Shaping a nanobody against a cysteine methyltransferase

The target is a cysteine methyltransferase from Chloroflexota, possibly a single domain of a larger protein. The site is mostly helical, with adjoining loops, and mixes charged and nonpolar side chains. Every structure and binding effect described here is a computational prediction, with nothing measured.

Target sequence: MNEQAASPELPLYERIYALVCQIPPGRVATYGQIANIVGGCSARLVGYAMAALRNMERPEVPWQRVINRSGKISIHDPIGKYHQRELLEQEGVYFDRNDQIDFKEFGWLGPP

Starting nanobody: QVQLAESGGGLVQAGGSLRLSCAASGRTFSLAVMGWFRQAPGKERDFVAGISARSGRRYYADSVKGRFTITRDNYKNTLYLQMDSLKPEDTAVYYCKGVAVYPNSYVYTDVWGQGTLVTVSS

Predicted starting complex, target first:
Amino acid sequence: MNEQAASPELPLYERIYALVCQIPPGRVATYGQIANIVGGCSARLVGYAMAALRNMERPEVPWQRVINRSGKISIHDPIGKYHQRELLEQEGVYFDRNDQIDFKEFGWLGPP
Amino acid sequence: QVQLAESGGGLVQAGGSLRLSCAASGRTFSLAVMGWFRQAPGKERDFVAGISARSGRRYYADSVKGRFTITRDNYKNTLYLQMDSLKPEDTAVYYCKGVAVYPNSYVYTDVWGQGTLVTVSS
Repeated sequence: MNEQAASPELPLYERIYALVCQIPPGRVATYGQIANIVGGCSARLVGYAMAALRNMERPEVPWQRVINRSGKISIHDPIGKYHQRELLEQEGVYFDRNDQIDFKEFGWLGPP
Repeated sequence: QVQLAESGGGLVQAGGSLRLSCAASGRTFSLAVMGWFRQAPGKERDFVAGISARSGRRYYADSVKGRFTITRDNYKNTLYLQMDSLKPEDTAVYYCKGVAVYPNSYVYTDVWGQGTLVTVSS
């Protein structure tokens, strides 16, 4: 069971969001990493939870810090992809010439 | 709310040029990324070009590189697509898209224009 990512009374999406809020600026996590820590959900469900933030009043959730296991942005829509990239670059995250983020440099180690 | 309105479409002969405009009303300086998509009859909507507001980075689909140029006029709150060396394969409805963000919030919304038809005759 994840330590304190969220109270067990919270809906699954709220537990995902609570954990994502712990990712520091300039660090990234994978969908799978989030799913494993929260428990009881898949990386794909984490992806749906991030997508559901569009048009939600959850300005505090740093959805941009969640990427796929290849170190790339998963959003298929190019405009959405470039938006996430701009947010991450604003936090000091670097994309190499293959549009990949180096997890050794920028990977989140998980909650303390 | 932010609204996007395209103009500049029409009929043009192959090899010709057109310039599309996308006027943003509302908080246009808060559009983080803007771009153009196109949809030919019976096909999916395809990315054409994009521009990021903060970095100024421009992106192009391989099929239009060297022929199309995306620019943004922040003073007029208008996105442009200059289309040169047009081919019949460029015939489509062209749509403007943006990511609208609001000051002091991470809330954002995808915004689409209504589209403008470009027809390139042989």

Residues are numbered sequentially along each chain, without an antibody numbering scheme. The binder's CDR1 and framework lie against target P78, I79, Y82 and H83. CDR2 faces target E86, E89 and Q90, while CDR3 reaches target R54, P59, W63 and D77. All mutations are in the binder, and each variant is compared with the working design, the best one so far.

Problem: Does Y106H in CDR3 improve, impair or maintain predicted binding?

Solution: Predicted binding improves. Both tyrosine and the smaller histidine rest against target P59, so the contacts do not explain the gain. Y106H enters the working design.

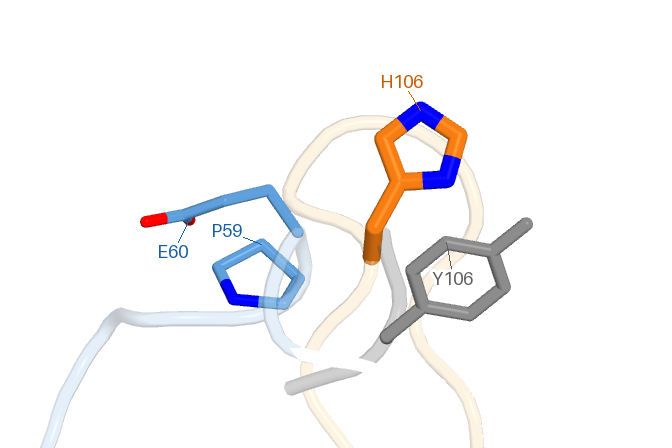
Y106H beside target P59 and E60, with the old side chain gray, the new one orange and target residues blue. These views use one predicted model apiece and draw its polar contacts as dashes; only those that persist from model to model count as bonds in the text.

Problem: Should I prioritize G35Y in CDR1 when choosing which binders to make?

Solution: No, predicted binding falls sharply. Glycine only grazes target I79, and with tyrosine the complex has no reliable pose. A large ring probably cannot fit where there was no side chain.

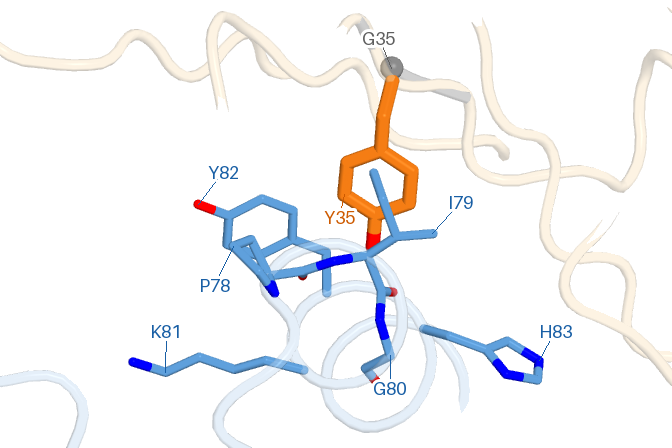
G35Y laid onto the earlier design's pose, near target P78, I79, Y82 and H83.

Problem: Would S52N in CDR2 disrupt binding?

Solution: Yes, severely, according to the prediction. Like serine, asparagine touches target E86 and hydrogen-bonds to it. Its longer side chain may be awkward here, but the contacts show no clear cause.

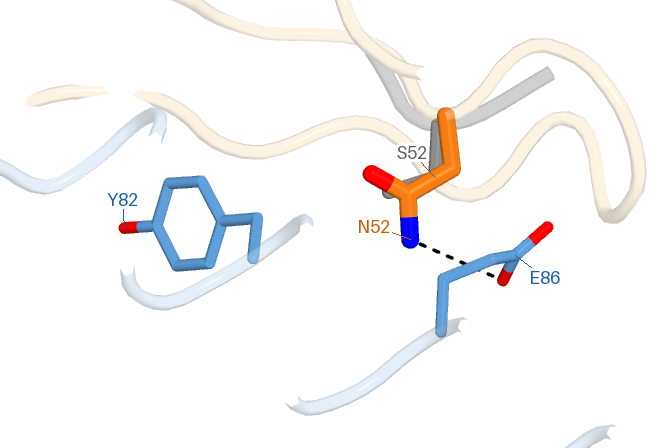
S52N with target Y82 and E86.

Problem: Do R54H in CDR2 and S105V in CDR3 together improve, impair or maintain predicted binding?

Solution: They are expected to impair it. Binder residue 54 still leans on target Q90, and residue 105 still only brushes target E57 and P59. Losing a positive charge near the target's glutamates could matter, but neither mutation is tested alone.

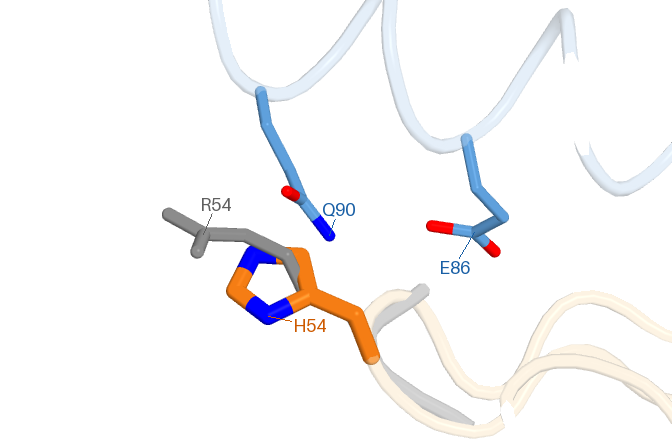
R54H with target E86 and Q90.

Problem: Should I prioritize V107I in CDR3?

Solution: There is no particular reason to, as predicted binding is about unchanged. Isoleucine sits against target E57 just as valine does, and its extra carbon finds no new partner. The working design keeps valine.

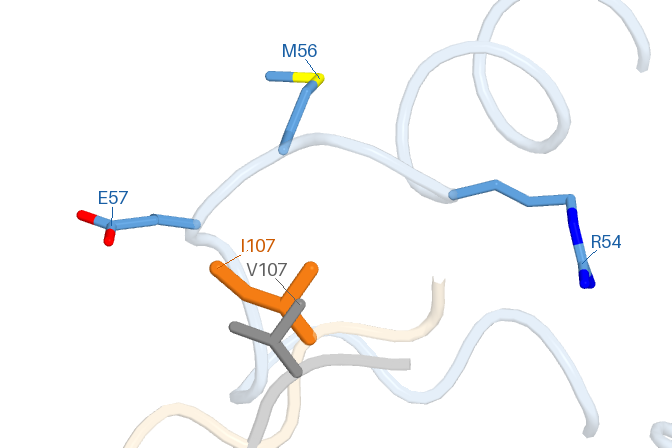
V107I with target R54, M56 and E57.

Problem: Would R57Y in CDR2 disrupt binding?

Solution: Yes, a large loss is predicted. Arginine forms a salt bridge with target E89, despite lying near the like-charged target R85. Neutral tyrosine cannot replace that charge pairing, and the variant has no dependable pose.

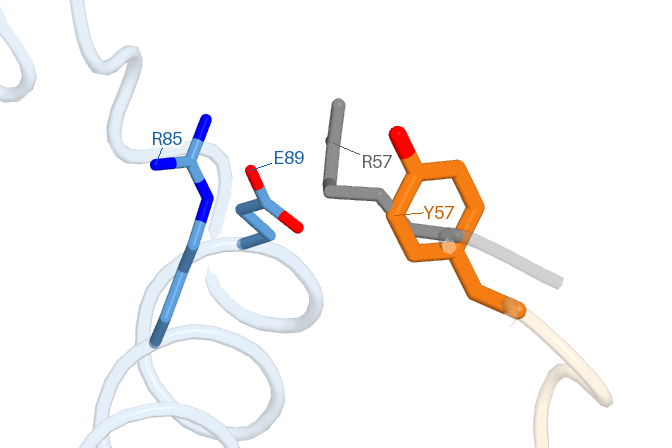
R57Y with target R85 and E89.

Problem: Does R57L, at the same position, improve, impair or maintain predicted binding?

Solution: It is predicted to impair binding heavily. Leucine also gives up the bridge to target E89 and leaves the pose uncertain. With aromatic and aliphatic replacements both faring poorly, arginine's charge and reach seem to be what counts.

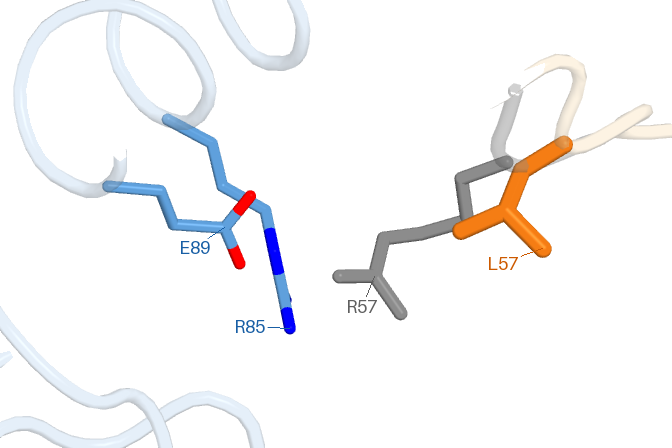
R57L with target R85 and E89.

Problem: Should I prioritize S55P in CDR2?

Solution: No, modelled binding drops steeply. Serine hydrogen-bonds to target E86 through its backbone and side chain, whereas proline makes no lasting target contact. Proline has neither a backbone NH nor a hydroxyl, and its rigid ring may also distort the loop.

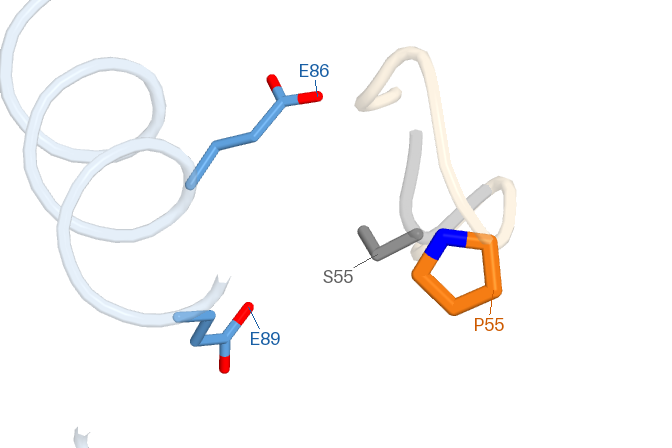
S55P with target E86 and E89.

Problem: Would V107F in CDR3 disrupt binding?

Solution: No, it is predicted to enhance binding. Phenylalanine keeps valine's contact with target E57 and extends to target M56. Next door, binder H106 gains a backbone-to-backbone hydrogen bond with target P59 and settles against target E60 and V61. The ring seems to seat CDR3 more closely on this loop than valine or isoleucine can. V107F joins the working design.

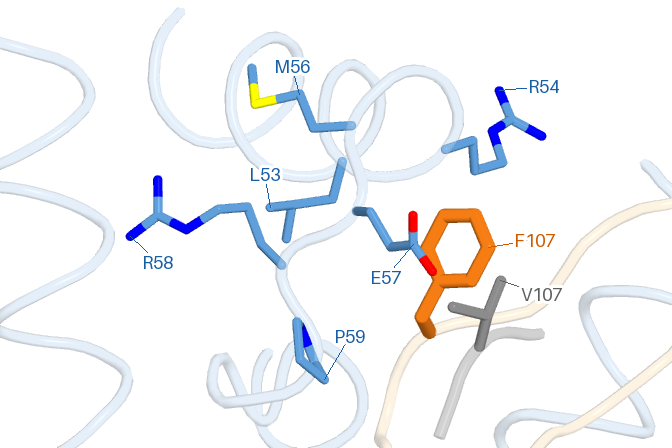
V107F with the target stretch that includes R54, M56, E57 and P59.

Problem: Do S55D and Y59F, both in CDR2, improve, impair or maintain predicted binding?

Solution: They are expected to maintain it. Aspartate trades serine's hydrogen bonds to target E86 for one to target Y82, and puts negative charge near target E86 and E89. Phenylalanine keeps tyrosine's contact with target Y82 and adds P78 and I79. Nearby, binder F47 shifts from target Y82 to I79, and binder S52 gains a hydrogen bond to target E86. Better packing may offset charge repulsion, though the pair cannot be separated. Neither is kept.

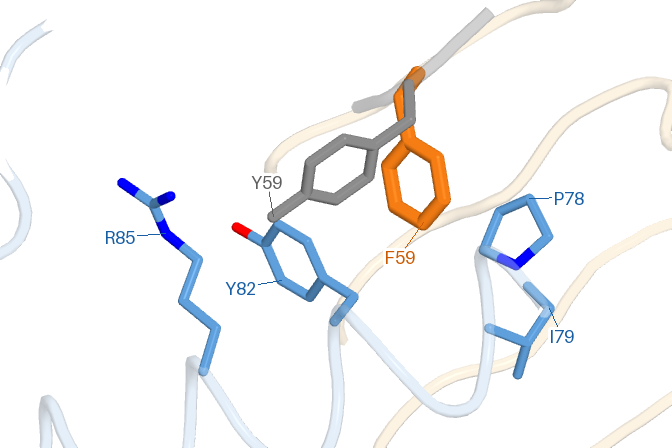
Y59F with target P78, I79, Y82 and R85.

Problem: Should I prioritize G50N in CDR2?

Solution: No, expected binding is much weaker. This glycine makes only glancing contact with target I79, and asparagine leaves the complex without a credible pose. A polar amide beside that nonpolar side chain probably lacks both room and a partner.

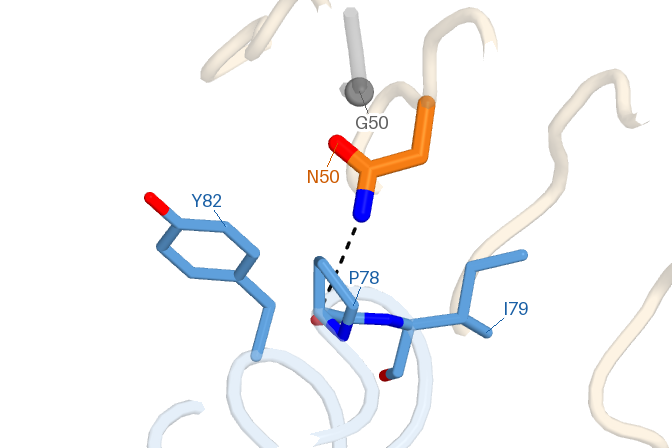
G50N with target P78, I79 and Y82.

Problem: Would G35V in CDR1 combined with S55N in CDR2 disrupt binding?

Solution: Yes, the predicted loss is large. The original glycine skims target I79 and the serine hydrogen-bonds to target E86, but the variant cannot be placed with confidence. Crowding at position 35 would fit the G35Y result, although S55N may contribute.

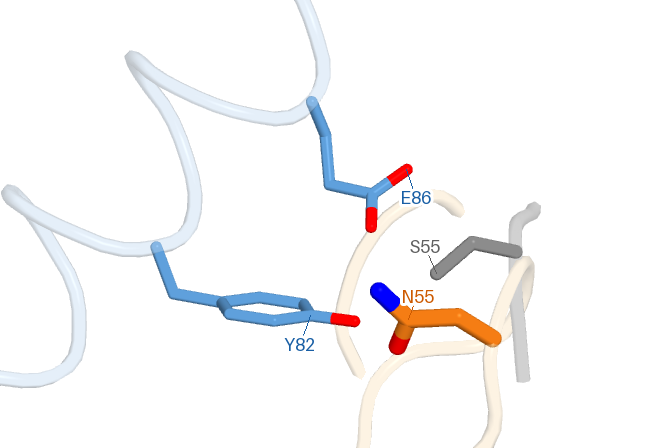
S55N with target Y82 and E86.

Problem: Do G50V in CDR2 and S105Y in CDR3 together improve, impair or maintain predicted binding?

Solution: They are predicted to impair it greatly. Valine presses on target I79 and Y82, where glycine hardly made contact, but binder F47 loses target Y82. Tyrosine only grazes target P59, which serine rested against, and binder H106 loses its packing and backbone hydrogen bond there. Either larger side chain could be pushing its neighbors off the target.

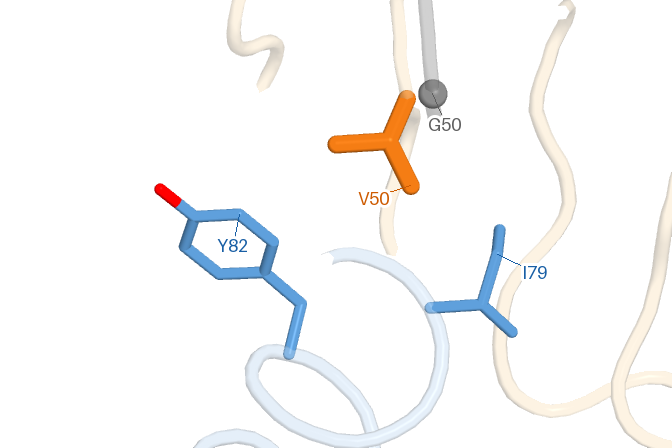
G50V with target I79 and Y82.

Problem: Should I prioritize G50R in CDR2?

Solution: No, computed binding falls a long way. A long, charged arginine replaces the glycine beside target I79, and no trustworthy pose emerges. Polar, nonpolar and charged residues here all appear in much poorer variants, which suggests a shortage of space.

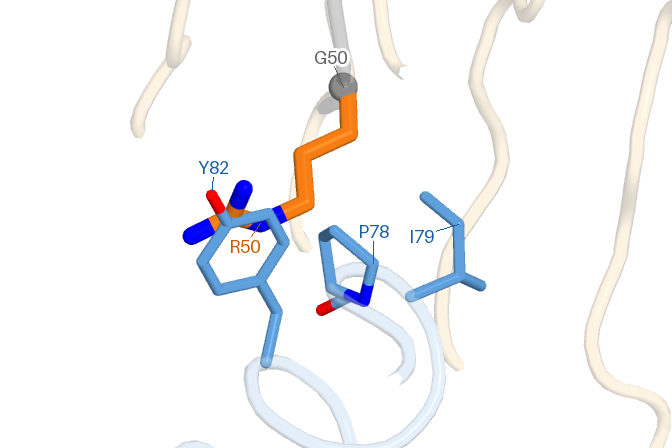
G50R laid onto the earlier design's pose, near target P78, I79 and Y82.

Problem: Would A32S in CDR1 combined with H106Y in CDR3 disrupt binding?

Solution: No, the pair is predicted to enhance it. Alanine scarcely reaches target H83, while serine sits against it and forms a hydrogen bond. The restored tyrosine keeps histidine's backbone hydrogen bonds to target P59 and W63 and its packing along target E60, V61 and P62. It packs less on P59, rests on target Q64, and hydrogen-bonds to target R65 instead of Q64. Binder S52 also picks up a hydrogen bond to target E86.

Histidine was preferred before F107 arrived, so either the new context suits tyrosine or A32S carries the gain. Both mutations enter the working design.

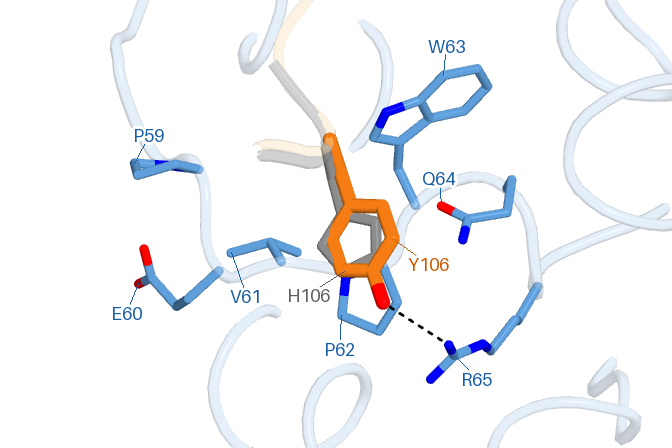
H106Y along the target stretch from P59 to R65.

Problem: Does S52V in CDR2 improve, impair or maintain predicted binding?

Solution: Modelled binding stays about the same. Valine still touches target E86 but cannot hydrogen-bond to it, and binder S55 loses its bonds to E86 too. Binder R54 gains a salt bridge with that glutamate, which may compensate. Alongside S52N, this suggests shape matters more than hydrogen bonding at position 52. The working design keeps serine.

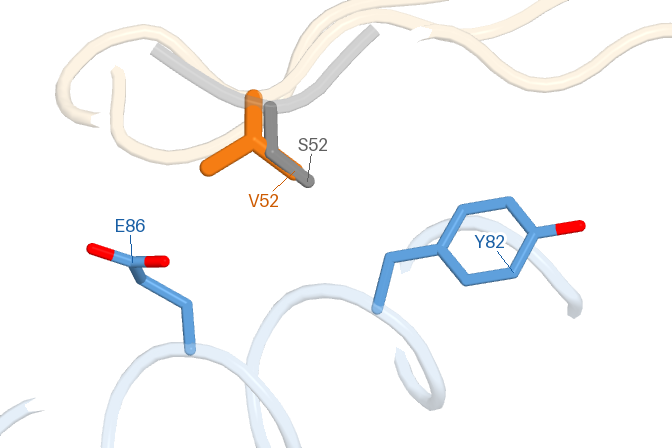
S52V with target Y82 and E86.

The best design overall is the one produced by A32S and H106Y. It differs from the start only by A32S and V107F, since position 106 is back to tyrosine. Its predicted binding is far better than the starting design's, and its interface is modelled with confidence.

Final nanobody: QVQLAESGGGLVQAGGSLRLSCAASGRTFSLSVMGWFRQAPGKERDFVAGISARSGRRYYADSVKGRFTITRDNYKNTLYLQMDSLKPEDTAVYYCKGVAVYPNSYFYTDVWGQGTLVTVSS

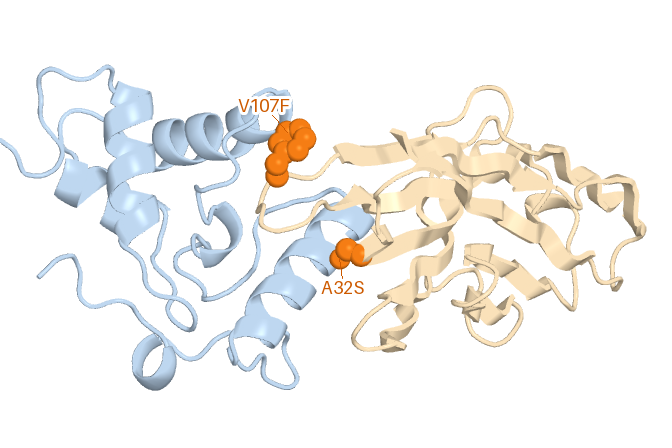
The final complex, with the target pale blue, the binder pale orange and side chains that differ from the start as orange spheres.

The predictions favor a close, largely nonpolar fit around target P78, I79, Y82 and H83. Binder V33, F37, F47, Y59 and V99 supply it, though most are never varied. Glycine is preferred at binder positions 35 and 50, where every variant with a side chain fares much worse. Serine at 32 adds a modelled hydrogen bond to target H83.

Facing target E86 and E89, the predictions favor arginine at binder position 57, a compact residue at 52, and retaining binder R54 and S55. Individual hydrogen bonds to E86 appear exchangeable, but asparagine at 52, proline at 55 and neutral replacements at 57 are best avoided.

In CDR3, they favor phenylalanine at 107 against target M56 and E57, with tyrosine or histidine at 106 along the P59 loop and serine retained at 105. The untested binder K97, Y108 and D110 complete the modelled interface, with K97 pairing with target D77 and the other two engaging target R54.